# Fitting a helical minibinder to a MoaD/ThiS family protein

A sheet surface that mixes greasy side chains with charged and polar ones poses a chemical problem. A binder has to shield the nonpolar parts from water without burying polar groups that then lack a partner. The target here, a MoaD/ThiS family protein from the Terrabacteria group, presents such a surface to an 88-residue minibinder. All structures and binding outcomes below come from computation, and none has been measured.

Target sequence: MTSIELRLPSMLASAAGGSTRIRVTGETARQALDDAFARHPLLRTHLLDEEGHVREHVHLFLNEDDIRERLAAELHEGDQLVVLQQMSGGRS

Starting binder sequence: PSPISIETALDIFEMYIERAEENEDEEFDEFNFRFLFRIISKQITEEIKSSGRNSRELEEQIRRLEELKERFEEEVERRRRRRRRRRR

Predicted complex (target, then binder):
Amino acid sequence: MTSIELRLPSMLASAAGGSTRIRVTGETARQALDDAFARHPLLRTHLLDEEGHVREHVHLFLNEDDIRERLAAELHEGDQLVVLQQMSGGRS
Amino acid sequence: PSPISIETALDIFEMYIERAEENEDEEFDEFNFRFLFRIISKQITEEIKSSGRNSRELEEQIRRLEELKERFEEEVERRRRRRRRRRR
Repeated sequence: MTSIELRLPSMLASAAGGSTRIRVTGETARQALDDAFARHPLLRTHLLDEEGHVREHVHLFLNEDDIRERLAAELHEGDQLVVLQQMSGGRS
Repeated sequence: PSPISIETALDIFEMYIERAEENEDEEFDEFNFRFLFRIISKQITEEIKSSGRNSRELEEQIRRLEELKERFEEEVERRRRRRRRRRR
């Protein structure tokens, strides 16, 4: 189990208890996200679609690597998960 | 779904900086802008390496990134000065 920081854009702070920086724990990026969702269920709704995939207007990085297709990526000490969200123009 | 494109990341950067410029009382998180700058720069570098050339579209994207970075840096300074005045 690795403990890392999940960074959120300010527009999601209310869904995460008012904080844009959350300590999360997991062996993979997916497990760390599930740890955050267990504590902040509304965050899951903002980041994942009904099928459990990362929403199209949401962008998830492990450090500087886009991992939308690699949620099983292993975590190491010092890693960060960073969420960015497109506003308004995210329709596809 | 595809990984973020250079154009999409530039759009996000611009949306975030426009929001900050228009809403001086809103919290301004410098980390997101510096992170965006790093990932866009990385993707530009990868595009140059894969194509072997710096296309005209890529040159325009580089100029846009530089302009957005200047706007960000100016907004950081404006906010630091405004915040100091208000706390007195």

The target's strands supply a nonpolar patch of Phe61, Val82 and Leu84, bordered by Arg7, His59, Gln86 and an acidic loop containing Glu64 and Asp66. In the starting model, the binder's second helix lays Phe31, Phe35, Leu36 and Ile39 across this region. Its first helix contributes Ile12, Met15 and Tyr16, while Ile4 reaches in from the N-terminal loop. Every change is made in the binder, and each mutant is built from, and compared with, the best design so far.

## Arg19Phe

Arg19Phe, in the first helix, is predicted to have a neutral influence on binding. The arginine has no persistent partner, whereas phenylalanine rests against the target's Met11. Aromatic rings suit methionine, but this contact brings no clear benefit, and binder Phe35 meanwhile loses touch with target Asn63. Arg19 stays.

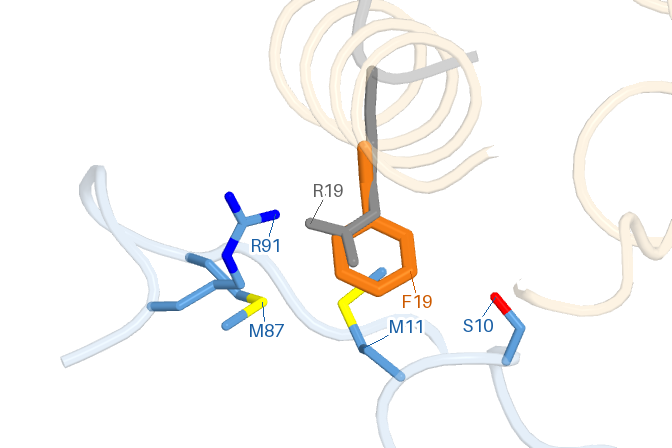
Arg19Phe near target Ser10, Met11, Met87 and Arg91, with the old side chain gray, the new one orange and target residues blue. These views use one predicted model apiece and draw its polar contacts as dashes; the discussion ignores those that don't recur across predictions.

## Tyr16His

With the starting design as the baseline, Tyr16His lowers predicted affinity. Tyrosine lies against the target's Pro9, Met11 and Leu84 and hydrogen-bonds to the backbone of Gln85. Histidine keeps the hydrogen bond but gives up the nonpolar contacts, suggesting that the bond alone is not enough. Tyr16 is retained.

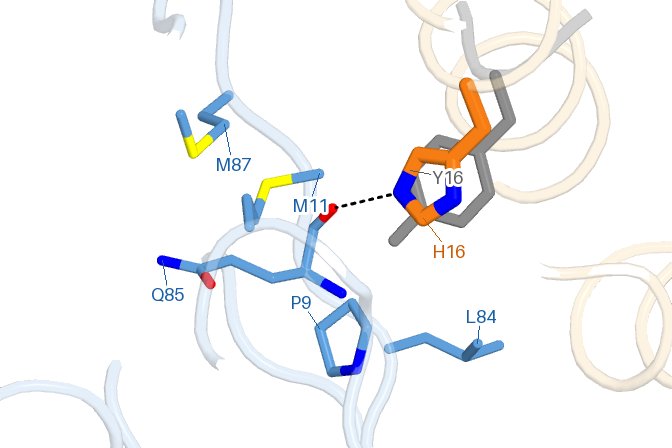
Tyr16His with target Pro9, Met11, Leu84, Gln85 and Met87.

## Ile4Arg + Phe31Tyr + Leu36Phe

The takeaway for Ile4Arg + Phe31Tyr + Leu36Phe is that predicted binding deteriorates sharply. The mutant cannot be placed reliably on the target. Beforehand, Ile4 meets the target's His59 and Phe61, Phe31 meets Arg7, Gln80 and Val82, and Leu36 meets Leu84. Added charge, polarity or bulk could each disturb these fits, and all three changes are dropped.

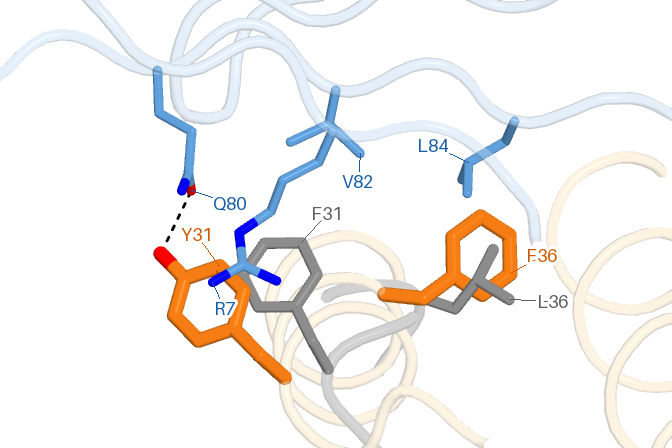
Phe31Tyr and Leu36Phe with target Arg7, Gln80, Val82 and Leu84.

## Ile4Trp + Phe35Asp + Lys42Ser

For Ile4Trp + Phe35Asp + Lys42Ser, computed binding probably deteriorates a great deal, and no trustworthy arrangement of the complex emerges. Binder Phe35 normally spans the target's Phe61, Val82 and Leu84 and reaches Asn63 and Glu64, an unwelcoming setting for a carboxylate. Tryptophan may also crowd the Ile4 site, while Lys42 only grazes target Glu64. The effects cannot be separated, and the mutant is discarded.

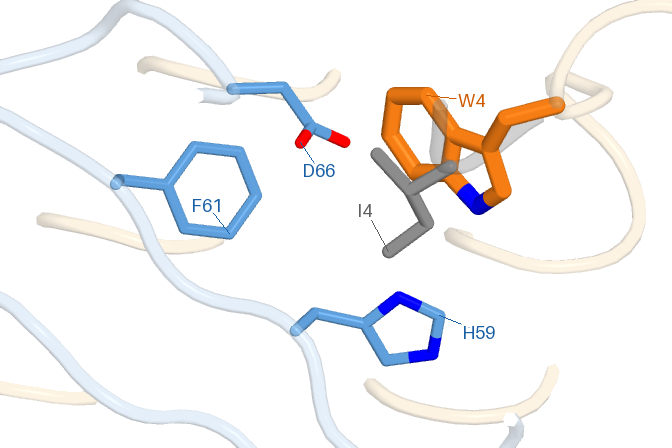
Ile4Trp, laid onto the earlier design's pose, with target His59, Phe61 and Asp66.

## Pro1Ser

Pro1Ser, at the binder's N-terminus, is predicted to favor binding. Proline only brushes the target's Glu69, while serine settles against it, and binder Met15 gains contact with target Gln86. A small, flexible, polar residue plausibly suits this charged edge better than a rigid ring. This becomes the best design so far.

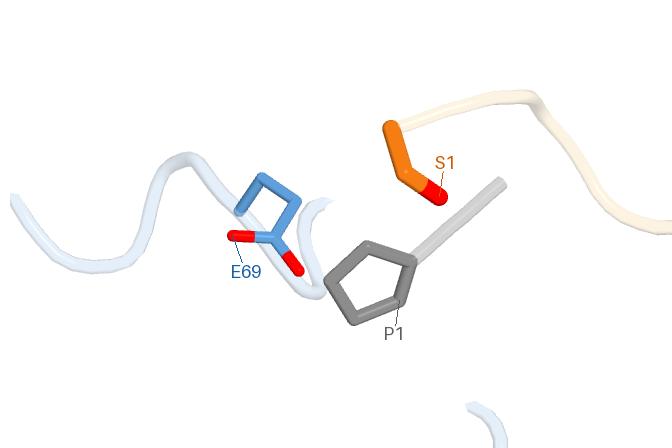
Pro1Ser beside target Glu69, with the old binder laid onto the new pose.

## Ile12Leu + Phe28Asp

Against the best design so far, Ile12Leu + Phe28Asp raises predicted affinity. Leucine keeps isoleucine's contacts with the target's His59 and Gln86. In the second helix, a phenylalanine without a lasting partner becomes an aspartate that hydrogen-bonds to target Ser10, and neighboring Glu27 gains a salt bridge to target Arg21. The new polar pairings are an appealing explanation, although neither change is tested alone. Both are carried forward.

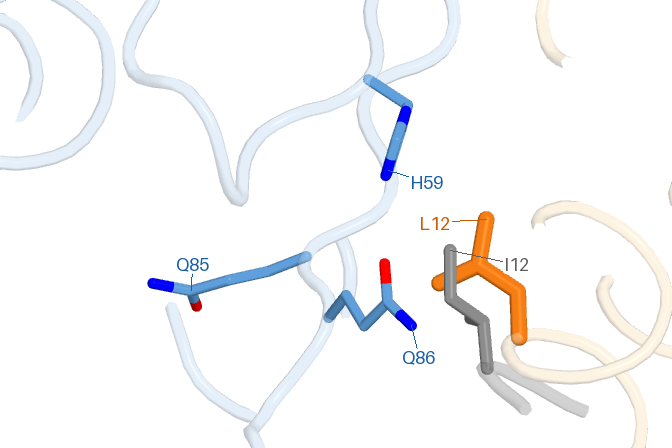
Ile12Leu with target His59, Gln85 and Gln86.

## Met15Asn + Phe35Glu

With Met15Asn + Phe35Glu, modelled binding deteriorates greatly. Asn15 keeps methionine's contacts with the target's Gln86 and Met87 and adds a hydrogen bond to the Met87 backbone. Glu35, however, abandons target Phe61, Val82 and Leu84 for a salt bridge with Arg7, and the binder shifts, losing Ile4's backbone hydrogen bond to target Asp66. The new polar bonds seem poor compensation for uncovering the nonpolar patch. Neither change is kept.

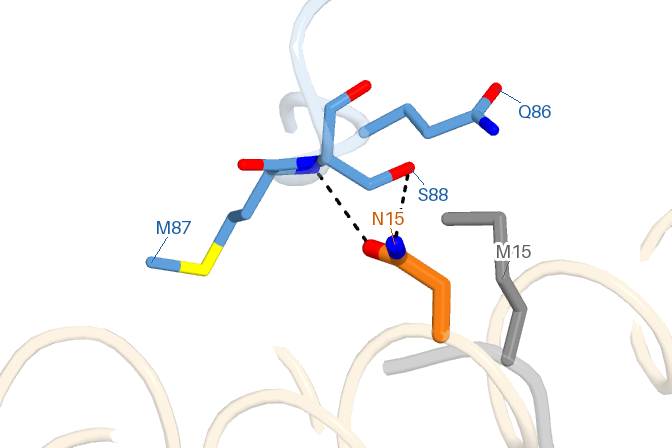
Met15Asn with target Gln86, Met87 and Ser88, the old binder laid onto the new pose.

## Met15Arg + Tyr16Ser + Phe35Tyr

For Met15Arg + Tyr16Ser + Phe35Tyr, predicted binding probably becomes much weaker, with no dependable binding geometry. Serine removes the ring that covers the target's Pro9, Met11 and Leu84. Arginine brings charge to the site beside target Gln86 and Met87, and tyrosine adds a hydroxyl near Phe61 and Val82. Any of these could contribute, and the set is rejected.

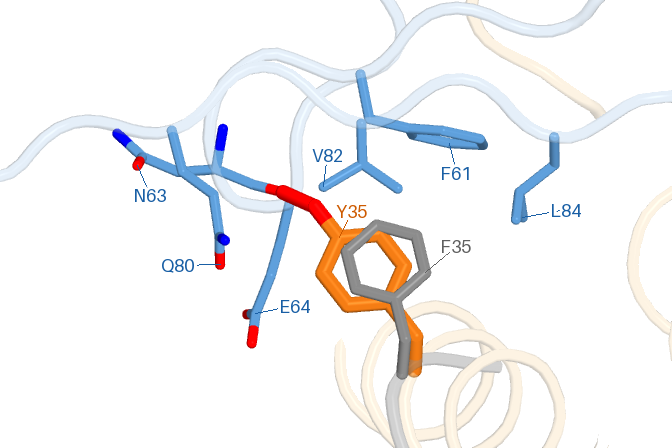
Phe35Tyr with target Phe61, Asn63, Glu64, Gln80, Val82 and Leu84.

## Tyr16Asp + Arg19Ala + Glu27Asp

Tyr16Asp + Arg19Ala + Glu27Asp is predicted to disfavor binding strongly. Asp16 retains none of tyrosine's contacts, Ala19 loses the contact that Arg19 now makes with target Met11, and Asp27 no longer pairs with target Arg21. Shorter side chains apparently fall short of their partners. Binder Asp28 takes over the Arg21 salt bridge, but this does not rescue the mutant, which is set aside.

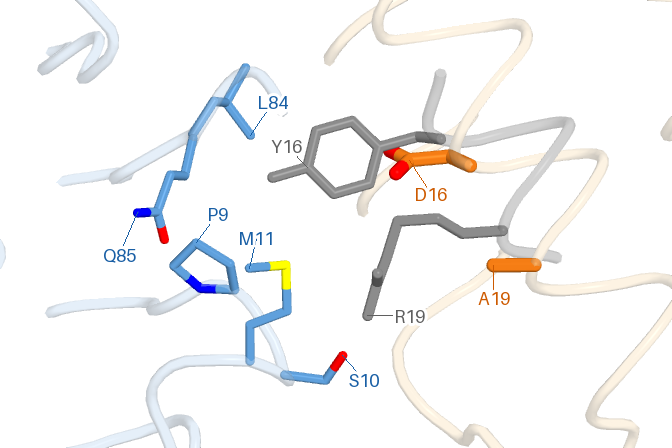
Tyr16Asp and Arg19Ala with target Pro9, Ser10, Met11, Leu84 and Gln85.

## Ser2Glu + Tyr16Phe

Relative to the best design so far, Ser2Glu + Tyr16Phe lowers computed affinity. Phenylalanine still touches the target's Leu84, but loses Pro9 and Met11 and has no hydroxyl to offer the Gln85 backbone. Glu2 puts negative charge near target Asp66, and binder Ile4's backbone bond to that residue disappears. Both changes are plausible liabilities, and neither is adopted.

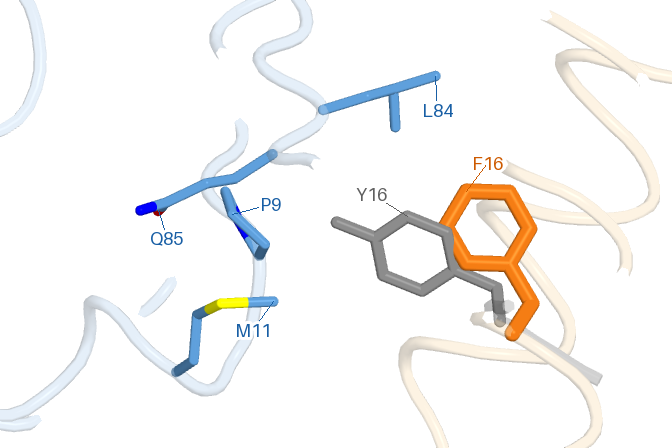
Tyr16Phe with target Pro9, Met11, Leu84 and Gln85.

## Phe31Arg + Ile39Val

The prediction for Phe31Arg + Ile39Val is that binding deteriorates. Valine preserves isoleucine's contacts with the target's Phe61 and Glu64. Arg31 loses target Gln80 and Val82 and sits close to Arg7 and Arg21, while binder Glu27's salt bridge to Arg21 breaks. Repulsion between positive charges is a likely cause, though the pair does not isolate it. The best design so far is unchanged.

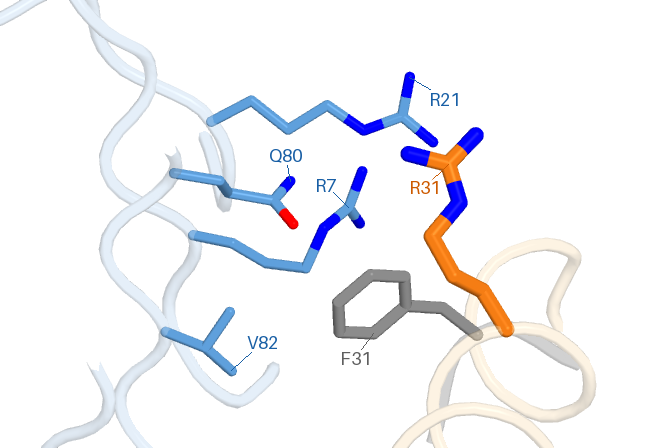
Phe31Arg with target Arg7, Arg21, Gln80 and Val82.

## Leu12Gly + Arg19Leu

For Leu12Gly + Arg19Leu, binding in the model probably deteriorates severely. Glycine has no side chain to meet the target's His59 and Gln86, and Leu19 does not maintain arginine's contact with target Met11. Glycine also tends to destabilize helices, so the cost may include a looser first helix. Both changes are abandoned.

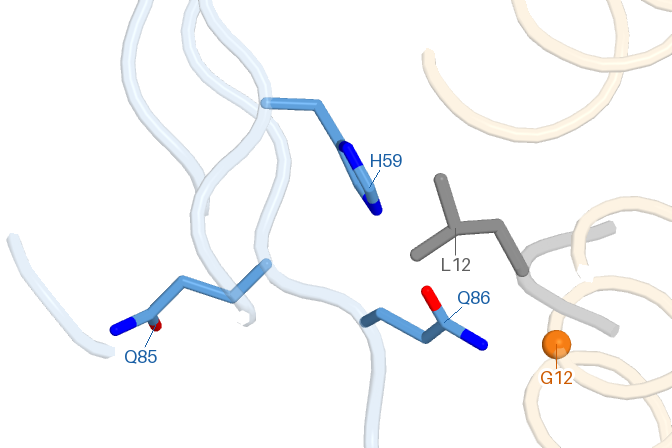
Leu12Gly with target His59, Gln85 and Gln86.

## Leu36Phe

Leu36Phe on its own is expected to disfavor binding. Both side chains touch the target's Leu84, and binder Asp28 even gains a hydrogen bond to target Thr20, so the contacts do not explain the decline. The larger, stiffer ring may simply fit less comfortably. Leu36 remains.

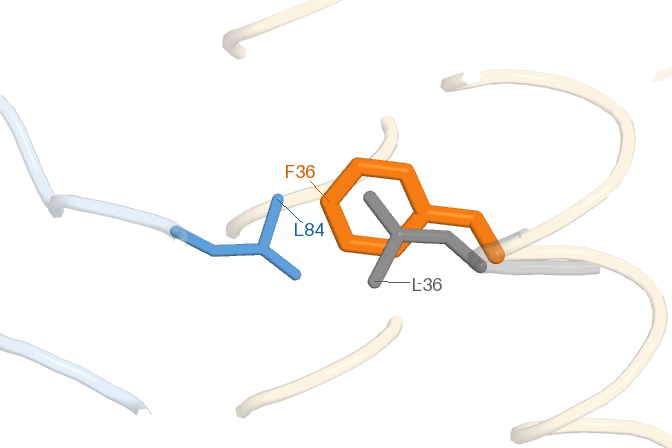
Leu36Phe beside target Leu84.

## Asn32Gln

Compared with the best design so far, Asn32Gln lowers predicted affinity. Asparagine only skims the target's Leu84, whereas the longer glutamine lies against Pro9 and Leu84 and hydrogen-bonds to the Leu8 backbone. Elsewhere on the same helix, Glu27, Arg38 and Ile39 lose contact with target Arg21, Glu64 and Phe61, respectively. The local gain may come at the expense of how the whole helix sits, and Asn32 stays.

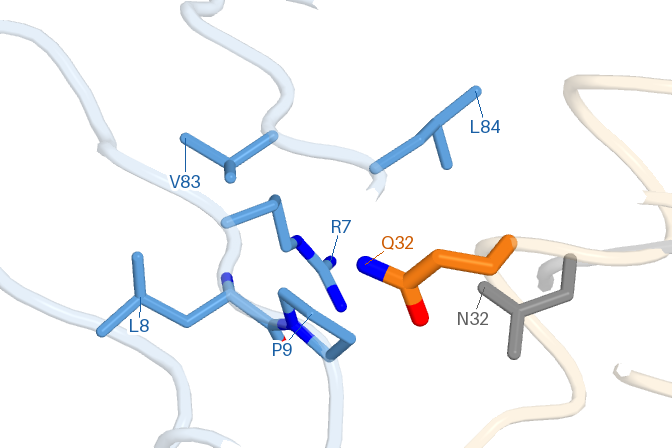
Asn32Gln with target Arg7, Leu8, Pro9, Val83 and Leu84.

## Ile39Val + Gln43Leu + Arg64Gln

The takeaway for Ile39Val + Gln43Leu + Arg64Gln is that predicted binding improves. Val39 still meets the target's Phe61 and Glu64, while binder positions 43 and 64, the latter in the third helix, have no sustained target contact before or after. The gains appear at the binder's N-terminus, where Ser1 hydrogen-bonds to target Arg68, and Pro3 and Ile4 rest against Asp66. The latter contacts also arose with Phe31Arg + Ile39Val, hinting that the smaller valine lets this loop settle. No single change can take the credit, and all three enter the best design so far.

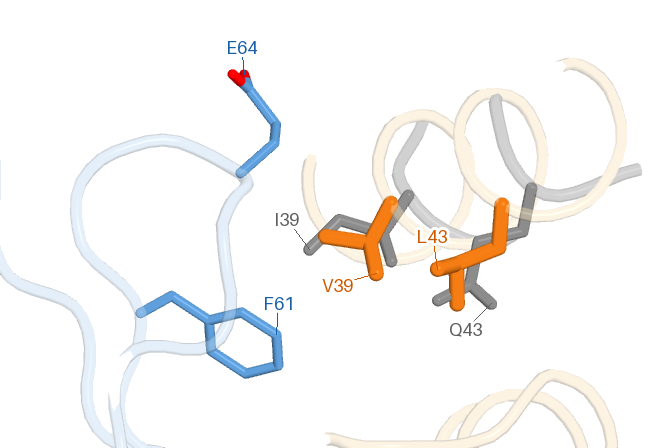
Ile39Val and Gln43Leu with target Phe61 and Glu64.

## Val39His

For Val39His, predicted binding probably deteriorates drastically, and the binder no longer finds a credible position on the target. Valine, like isoleucine before it, fits against the target's Phe61 and Glu64. A larger, polar ring may be hard to accommodate there, although without a reliable structure this remains an inference. Val39 is kept.

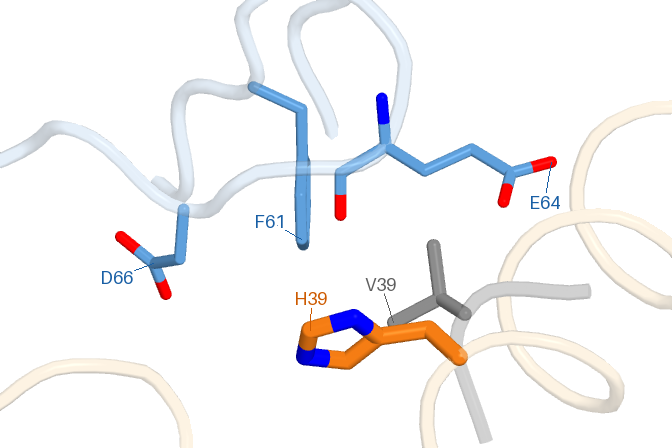
Val39His with target Phe61, Glu64 and Asp66.

## Ser2Gly + Met15Gln

Ser2Gly + Met15Gln has an essentially neutral influence on predicted binding. Position 2 stays on the fringe of the target's Arg68 and Glu69. Gln15 preserves methionine's contacts with target Gln86 and Met87 and adds a hydrogen bond to the Met87 backbone, while binder Ser1 trades its bond to target Arg68 for one to Glu56. Gains and losses appear to balance, so the changes are not carried forward.

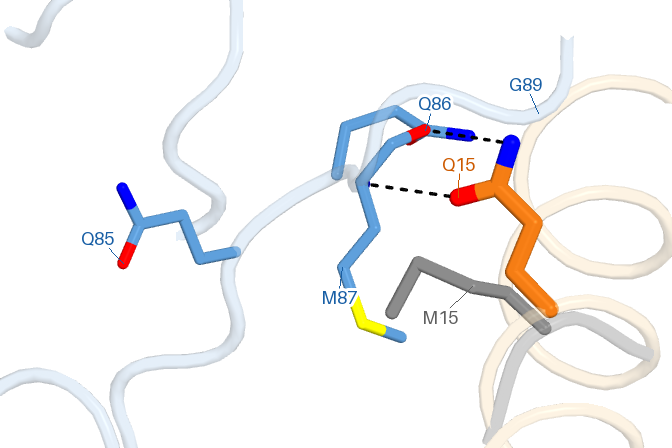
Met15Gln with target Gln85, Gln86, Met87 and Gly89.

## Phe35His

With the best design so far as the baseline, Phe35His keeps computed affinity about level. Histidine holds on to the target's Phe61 and Val82, gives up Glu64 and Leu84, and hydrogen-bonds to the Asn63 backbone. Unlike the acidic residues tried here in combination, it offers a flat, probably uncharged ring, and its new bond may offset the lost coverage. Phe35 stays.

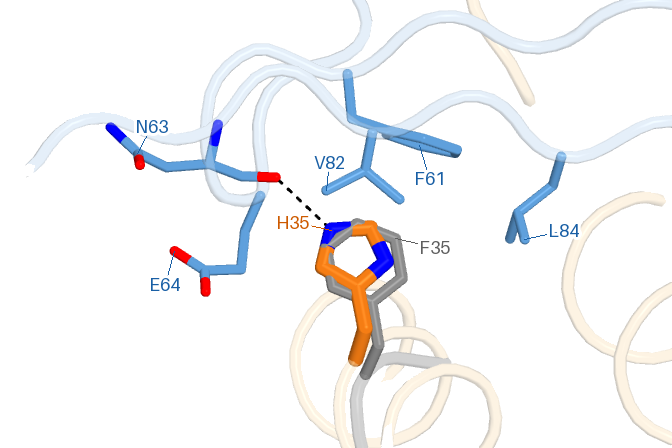
Phe35His with target Phe61, Asn63, Glu64, Val82 and Leu84.

## The resulting design

The best design overall carries Pro1Ser + Ile12Leu + Phe28Asp + Ile39Val + Gln43Leu + Arg64Gln. It is predicted to bind far better than the starting design, with a confidently modelled interface.

Final binder sequence: SSPISIETALDLFEMYIERAEENEDEEDDEFNFRFLFRVISKLITEEIKSSGRNSRELEEQIRQLEELKERFEEEVERRRRRRRRRRR

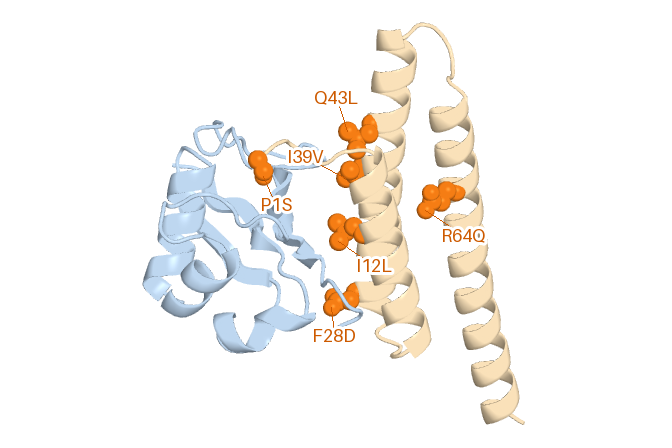
The whole final complex, with the target pale blue, the binder pale orange and side chains that differ from the start shown as orange spheres.

## What this target wants from a binder

The predictions favor keeping the target's Phe61, Val82 and Leu84 covered with side chains of suitable size. On the binder, that means an uncharged ring at 35 (phenylalanine, with histidine comparable), phenylalanine at 31, leucine at 36 and a compact aliphatic residue such as valine at 39. Tyrosine is preferred at 16, where it combines nonpolar contact with a hydrogen bond to the target's Gln85 backbone. The binder's Ile4 and Leu12 provide aliphatic support beside target His59.

Around the rim, the predictions favor complementary polar groups. In the final model, binder Ser1 bonds to target Arg68, Glu27 pairs with Arg21, Asp28 with Arg7, and Lys42 with Asp65. Binder positions 2, 15 and 19 tolerate some variation.

The predictions argue against histidine at binder position 16 or 39, phenylalanine at 36 and glutamine at 32. With less certainty, because these changes came in combinations, they also discourage acids at 35, arginine at 31, and very short side chains at 12 or 16. A new hydrogen bond or salt bridge is worth judging by what the rest of the interface gives up to make it.